Client: How does a binder cover exposed hydrophobic side chains when charged residues surround them? That is the problem at this site on an EAL domain-containing protein from Enterobacteriaceae.

The target is: MPYLAERITTPHGQLLGVKIYPRKTLVLNSLEKKRTYLFDLMNAIGNKADFFKKRDLFCLVSITDEEIAMLLTFDLVLQATLARLPFVKLQINQTFETAIQDLAKSKNGIWLSHVGNENAPFTQYCEAIVLDETFTNNELNKNTFPYLIQNLKRYCEKVIIKTDNNINRRALEEAGIWACCGLYAPIPFSKVHQLM

The starting minibinder is: MSRYVRHARRKFERIVEYFDEELRENNSSSSYSSEYDREFMKNYRYFRRRFERLAEQGASRDEFIELLLELVRAFRRLR

Predicted structure:
Amino acid sequence: MPYLAERITTPHGQLLGVKIYPRKTLVLNSLEKKRTYLFDLMNAIGNKADFFKKRDLFCLVSITDEEIAMLLTFDLVLQATLARLPFVKLQINQTFETAIQDLAKSKNGIWLSHVGNENAPFTQYCEAIVLDETFTNNELNKNTFPYLIQNLKRYCEKVIIKTDNNINRRALEEAGIWACCGLYAPIPFSKVHQLM
Amino acid sequence: MSRYVRHARRKFERIVEYFDEELRENNSSSSYSSEYDREFMKNYRYFRRRFERLAEQGASRDEFIELLLELVRAFRRLR
């Protein structure tokens, strides 16, 4: 299956890692198809493990489906596979509360998404907070944006934004944003080793 | 009992404990607390019976995962 790699960089463009995702939207309507996808995904990442390890770069996998989150907490073979790929980070919807508790015990870092203003009960488990594109687009141009970021950093030091626009990178750095996704066009994951 | 059934049982118990603690913290009224306890125990007993039936039948790993997800969704409805 073809995958894409989208760069994740500091606001200044220093490469920190990539986000991997399928080139085509997948129809995964069974646990078996979801399991097959996860193994295929892990195999694709594993084929590039030397690139990630030698350059100390992460590979971000987004878990937006609670069945996939449950599979990761339940399937011992998937867990063993992930343990051999510690540079893989798991972006998990914070509403998947029981999966987060189980996955926090793994070697793979947890990055929380869907963190709102009200409640962040799982921040003790996370390495980073990921603000989605819709949230970022609504808040980025407000005078309150830097204060919002500082409040989030009380929960977790590293805050990542997703954006589809060229934006003032200096303003992102001044607000305290650690990393950005969406500043660069995606490339085939098979060519990820060519990134500078 | 197979290893994945013991694992599934442990997860079932952790899910129940998580929601029992969370929902008690959110319910301060004694009247509301009584109705909550009744509905919580009703769901717990229902899913407990379904879990034991799957274990007796030698159900698949995926059937346990599906049951655990139904359990989570049922408890979320009590929020």
């Amino acid at each position: 299956m073809p995958y894409l790699a989208e760069r994740i960089t500091t606001p200044h463009g220093q490469l920190l890692g990539v986000k991997i995702y399928p080139r085509k939207t997948l129809v995964l309507n069974s646990l078996e198809k979801k399991r097959t996808y996860l193994f295929d995904l892990m195999n694709a990442i594993g084929n590039k493990a030397d690139f990630f390890k030698k350059r100390d770069l992460f590979c971000l996998v987004s878990i937006t489906d609670e069945e996939i989150a449950m599979l990761l907490t339940f399937d011992l073979v998937l867990q063993a596979t992930l343990a051999r790929l510690p540079f893989v980070k798991l972006q998990i919807n914070q509403t998947f509360e029981t999966a987060i508790q189980d996955l926090a015990k793994s070697k793979n870092g947890i990055w929380l998404s869907h963190v709102g203003n009200e409640n962040a009960p799982f921040t003790q488990y996370c390495e980073a907070i990921v603000l989605d594109e819709t949230f970022t687009n609504n808040e980025l141009n407000k005078n309150t944006f830097p204060y919002l970021i500082q409040n989030l950093k009380r929960y977790c030091e590293k805050v990542i934004i997703k954006t589809d626009n060229n934006i003032n990178r200096r303003a992102l750095e001044e607000a305290g944003i650690w990393a950005c996704c969406g500043l660069y066009a995606p490339i085939p994951f098979s060519k990820v080793h060519q990134l500078m | 009992m197979s290893r994945y059934v013991r694992h599934a049982r442990r997860k079932f118990e952790r899910i129940v404990e998580y929601f029992d603690e969370e929902l008690r913290e959110n319910n301060s009224s004694s009247s509301y607390s009584s109705e909550y306890d009744r509905e919580f125990m009703k769901n717990y007993r229902y899913f407990r019976r379904r879990f034991e039936r799957l274990a007796e039948q030698g159900a698949s790993r995926d059937e346990f995962i599906e049951l655990l997800l139904e359990l989570v969704r049922a408890f979320r409805r009590l929020r």

Consultant: Every structure and binding outcome here is computed rather than measured. Binder helices 1 and 3 meet a nonpolar patch around the target's M70 and F74, while basic side chains reach its acidic E66, E97 and D102. Replacements are always in the binder, and each mutant is compared with the baseline, the best design so far.

Client: Would Y18T bind better or worse than the starting design?

Consultant: Worse, by prediction. The tyrosine in helix 1 lies against target E97, T98, Q101 and F122, whereas threonine only grazes Q101. It is probably too short to cover that surface, so Y18 stays.

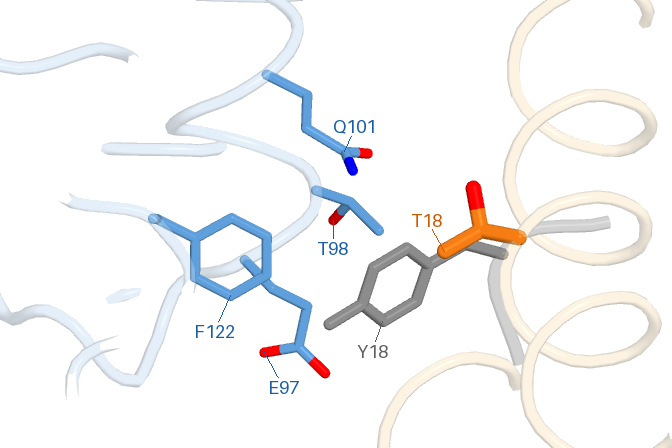
Y18T beside target E97, T98, Q101 and F122, with the old side chain gray, the new one orange and target residues blue. Dashes in these pictures mark polar contacts in a single prediction; the discussion ignores those that don't recur across predictions.

Client: Would R76K hurt binding?

Consultant: No, no real effect is predicted. Lysine at this helix 3 position preserves the salt bridges to target E66 and E97 and the hydrogen bond to T95's backbone. Either long, positive side chain seems adequate, and the baseline keeps arginine.

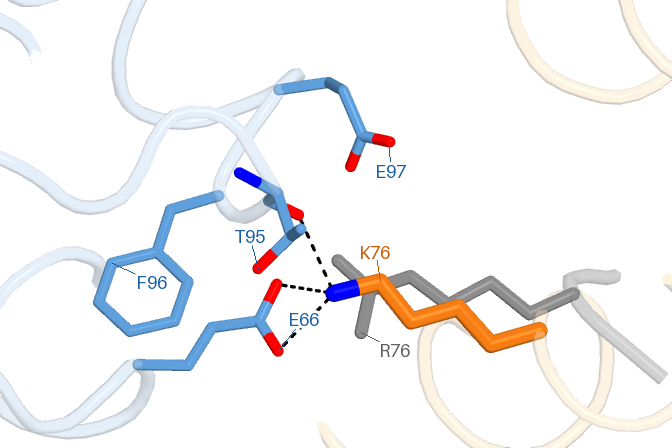
R76K with target E66, T95, F96 and E97.

Client: Is Y18F expected to keep, gain or lose binding?

Consultant: It is expected to keep it. Phenylalanine still meets target E97 and F122, though contact with T98 and Q101 fades. Considering the threonine result, the ring appears to matter more than the hydroxyl. The baseline stands.

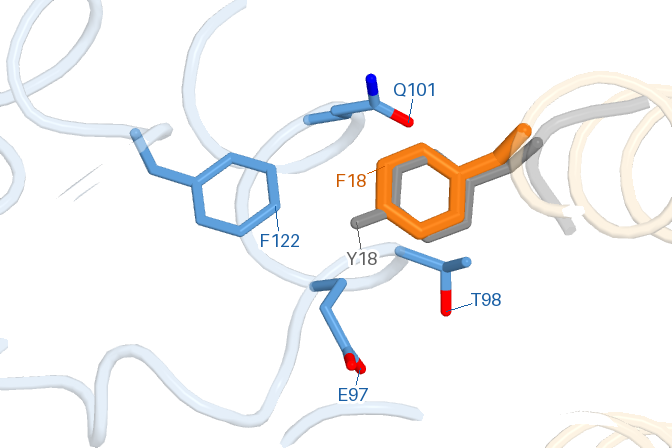
Y18F with target E97, T98, Q101 and F122.

Client: Would E66D make the binder hold on any differently?

Consultant: Essentially no differently, as modelled. The binder's E66, in helix 3, rests against target L31. Aspartate gives that up and sits near the like charge of target E67, apparently at little cost. It isn't adopted.

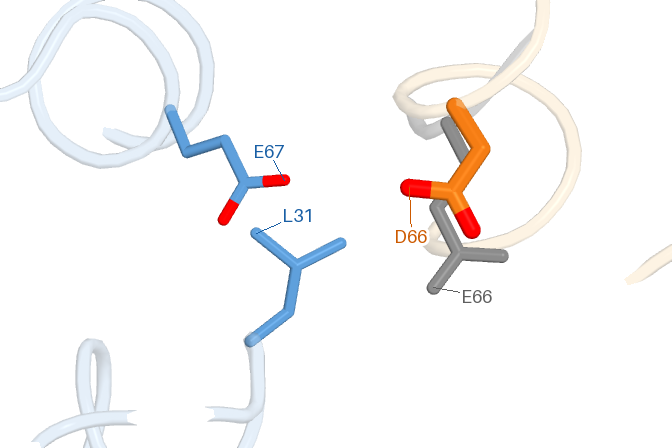
Binder E66D with target L31 and E67.

Client: What's the verdict on R3F, R61T and R73H together?

Consultant: Favourable: predicted binding improves, and this becomes the baseline. In helix 1, F3 retains contact with target L76. In helix 3, T61 stays against target F74, shedding arginine's salt bridge to D75 but also its proximity to positive R35. Binder H73 gains a hydrogen bond to target E66, and binder H7 gains one to F74's backbone. Reduced repulsion may contribute, but no replacement can be credited alone.

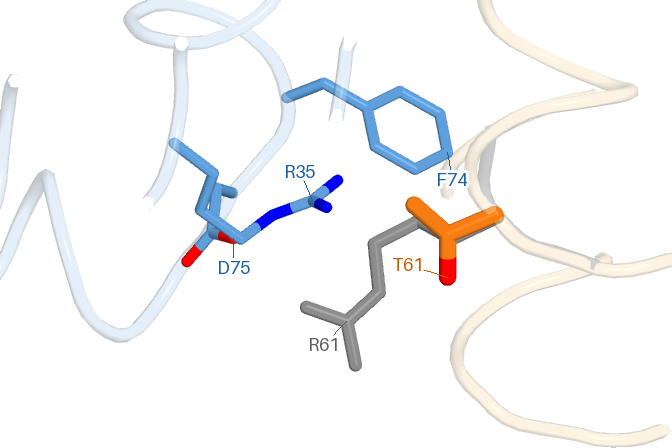
R61T with target R35, F74 and D75.

Client: Would a mutant with R14Q, Y18F, F64G and R79K bind better or worse?

Consultant: Worse than the baseline, the prediction says, so it is dropped. Q14 in helix 1 loses the salt bridge to target D102, and G64 in helix 3 loses contact with target F74. Glycine may also loosen the helix. Those are likelier causes than F18, which preserves the ring contacts, or K79, which still pairs with target E97.

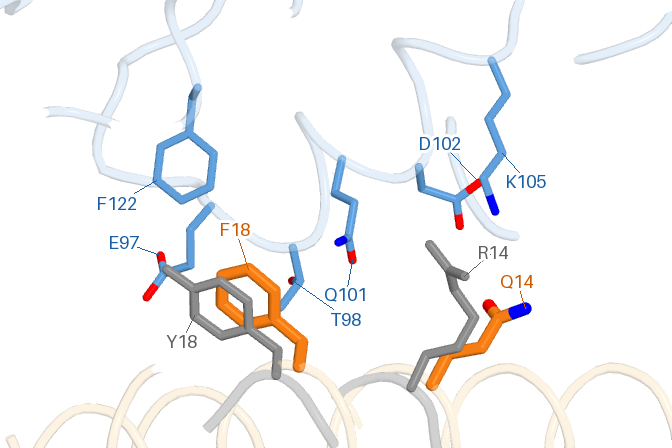
Y18F and R14Q with target E97, T98, Q101, D102, K105 and F122.

Client: Would F19R, D62L and L69S hurt?

Consultant: Yes, they're predicted to hurt badly, and none is kept. R19 in helix 1 gains a salt bridge to target E97, but L62 in helix 3 forfeits one to R35. Binder L69 had nestled against target E66, E67 and M70, while serine scarcely reaches E67 and M70. The helix 3 losses plausibly outweigh the new pairing.

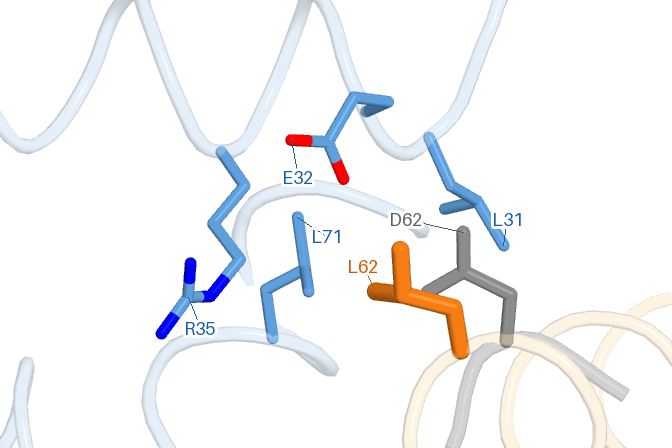
D62L with target L31, E32, R35 and L71.

Client: Should I expect L68F to keep, gain or lose binding?

Consultant: Expect a gain, making this the new baseline. Both side chains touch target M70 and F74 from helix 3, but the larger ring probably fills the space between them better. Elsewhere, binder F19 picks up target T98, while binder K11 loses some packing against T73.

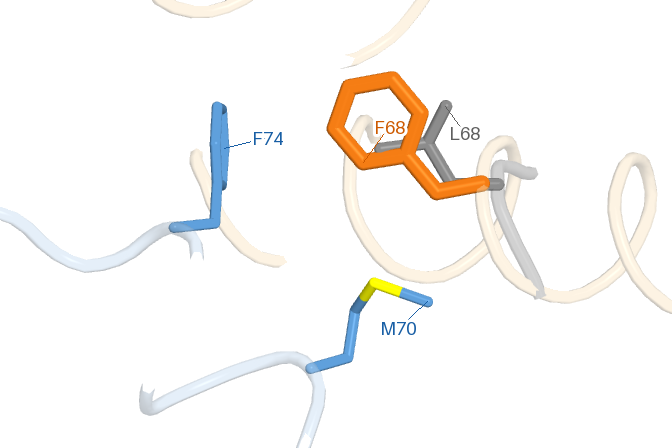
L68F with target M70 and F74.

Client: Would Y18F, S34G and E66R change binding?

Consultant: No, computed binding is essentially unchanged, and so is the baseline. F18 keeps target E97, T98 and F122 while losing Q101. Position 34 in helix 2 has no lasting target contact either way, and R66 gives up only a faint touch on target L31.

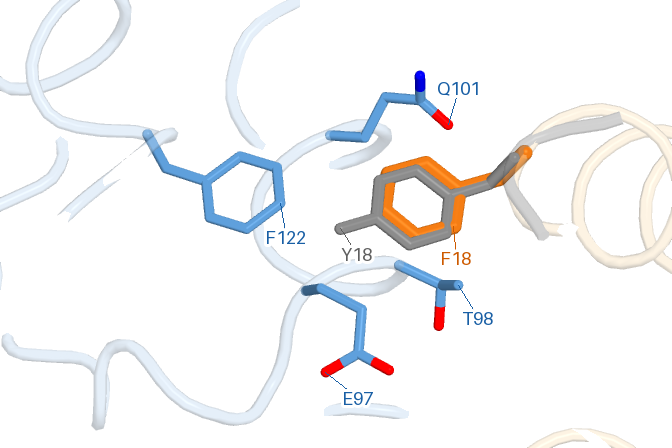
Y18F with target E97, T98, Q101 and F122.

Client: What's the verdict on E66L?

Consultant: Neutral, with predicted binding unchanged. Leucine settles against target L31, which glutamate only brushes. The nonpolar match brings no evident benefit and isn't carried forward.

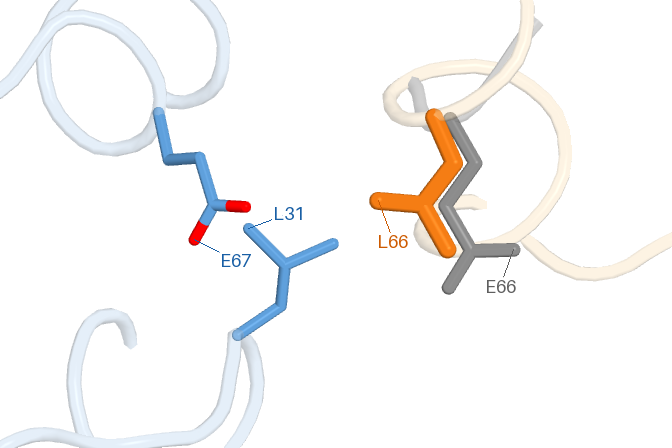
Binder E66L with target L31 and E67.

Client: Would Y18F, K42R, A55I and F68L bind better or worse than the baseline?

Consultant: Worse, as predicted, so the baseline holds. F18 retains tyrosine's partners, and positions 42 and 55 in helix 2 make no steady contact before or after. L68 still meets target M70 and F74, but it reverses the earlier gain, making it the leading suspect.

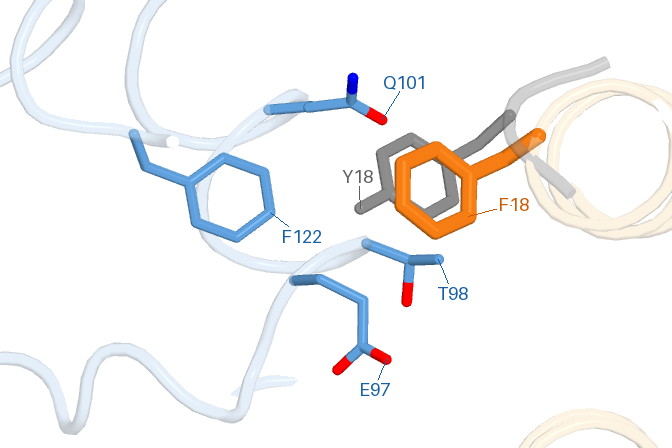
Y18F with target E97, T98, Q101 and F122.

Client: Would K11I, F68E and L69N weaken the binder's grip?

Consultant: Yes, severely, in the prediction, and they are discarded. No reliable bound arrangement emerges, so I can only reason from the old contacts. K11 in helix 1 hydrogen-bonds to target T73 and pairs with D102, which isoleucine's side chain cannot do. E68 and N69 would put polar groups where hydrophobic ones cover target M70.

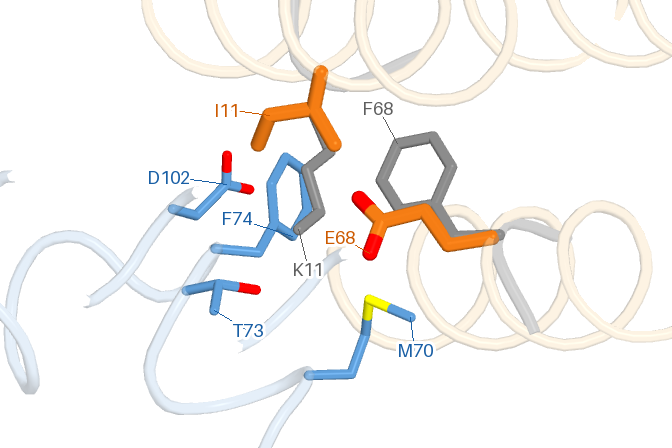
K11I and F68E, laid onto the baseline's pose, with target M70, T73, F74 and D102.

Client: Is a mutant with Y18F, D20R, V72I and R77K expected to keep, gain or lose binding?

Consultant: It is expected to gain, and all four enter the baseline. The contacts don't explain why. F18 loses target Q101, I72 in helix 3 only skims the target, as valine did, and positions 20 and 77 have no stable contact with it. Binder K11 does newly reach target M70, but the cause remains unresolved.

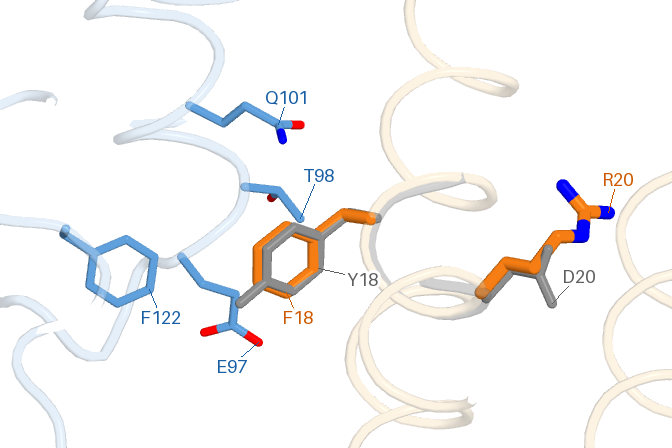
Y18F and D20R with target E97, T98, Q101 and F122.

Client: Would F19H, D62E and R76H leave it binding any differently?

Consultant: Yes, far more weakly, as modelled, so the baseline stays. H19 slips off target E97, and E62 loses the salt bridge to target R35 despite keeping its charge. H76 loses the bridges to target E66 and E97 and the bond to T95's backbone. Breaking charge pairs at both ends of helix 3 probably contributes.

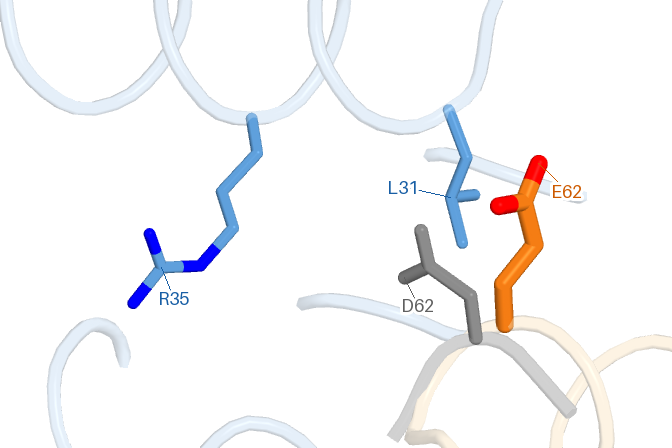
D62E with target L31 and R35.

Client: What's the verdict on F3Y, Y4W and R76A?

Consultant: Unfavourable, with weaker predicted binding, so they are left behind. The new rings in helix 1 maintain contact with target L76 and F74, respectively. Alanine cannot reach target E66, E97 or T95. Since lysine was tolerated there, losing a long, positive side chain is the likeliest explanation, though it isn't isolated.

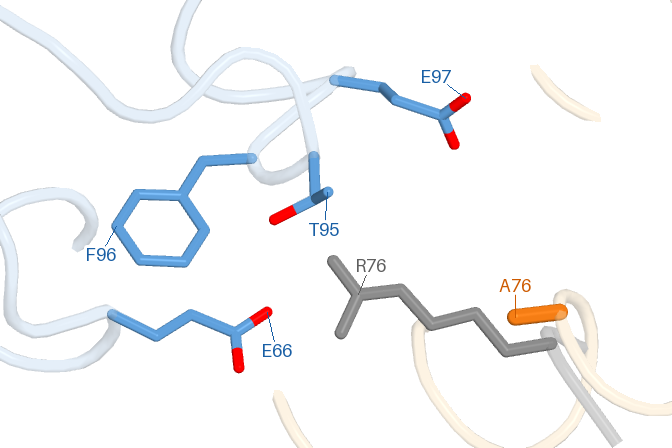
R76A with target E66, T95, F96 and E97.

Client: On the present baseline, would E66L bind better or worse?

Consultant: Neither; the prediction is about the same. Leucine again turns a glancing contact with target L31 into a fuller one, suggesting that packing here adds little. Glutamate remains.

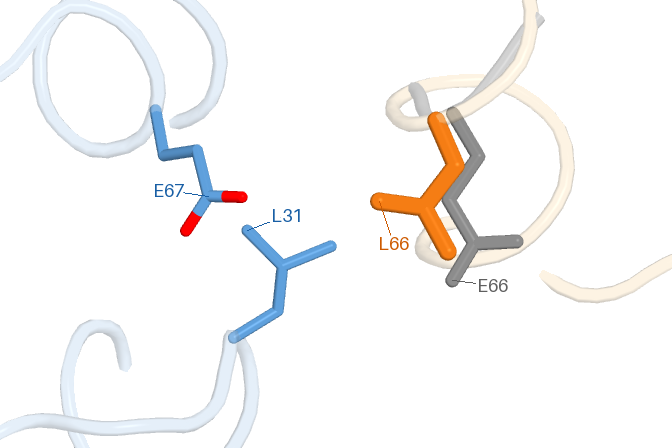
Binder E66L with target L31 and E67.

Client: Would K11Y, R14M, H73K and R76Y hurt?

Consultant: Yes, a large loss is predicted, and they aren't adopted. The mutant cannot be placed on the target with confidence. Binder H73 had only a marginal contact, but K11 and R14 paired with target D102, and R76 with target E66 and E97. Removing those charges together probably leaves the acidic residues poorly matched.

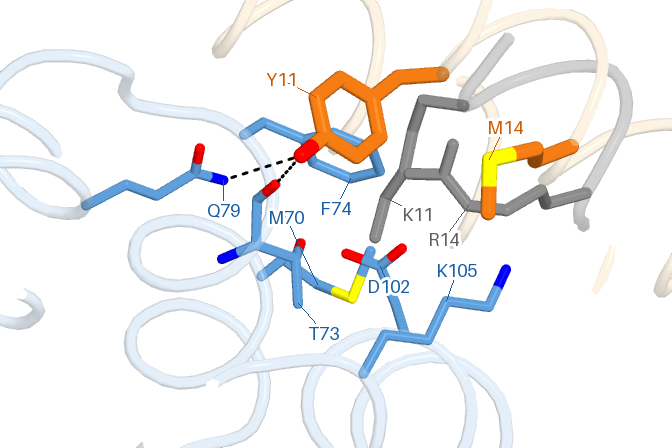
K11Y and R14M with target M70, T73, F74, Q79, D102 and K105.

Client: Which design comes out best overall?

Consultant: The one carrying R3F, Y18F, D20R, R61T, L68F, V72I, R73H and R77K. It is predicted to bind far better than the start, with a confidently modelled interface.

Its sequence is: MSFYVRHARRKFERIVEFFREELRENNSSSSYSSEYDREFMKNYRYFRRRFERLAEQGASTDEFIELFLELIHAFRKLR

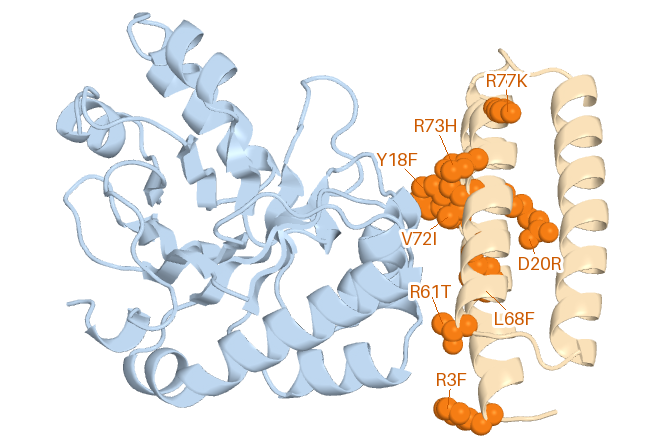
The final complex, with the target pale blue, the binder pale orange and side chains that differ from the start as orange spheres.

Client: So what does this target want from a binder?

Consultant: The predictions favour a hydrophobic centre flanked by matched charges. Binder F64, I65, F68 and L69 cover the patch around target M70 and F74, with phenylalanine preferred to leucine at 68. Position 18 suits an aromatic ring against target E97 and F122, either tyrosine or phenylalanine.

Around that centre, they favour binder K11 and R14 facing target D102, arginine or lysine at 76 facing target E66 and E97, and aspartate at 62 facing target R35. The binder's own position 66 tolerates varied chemistry.

They argue against shrinking the ring at 18, putting glycine or polar residues in the hydrophobic centre, and stripping away those salt bridges. The latter two warnings rest on combined replacements, so each position's share is uncertain.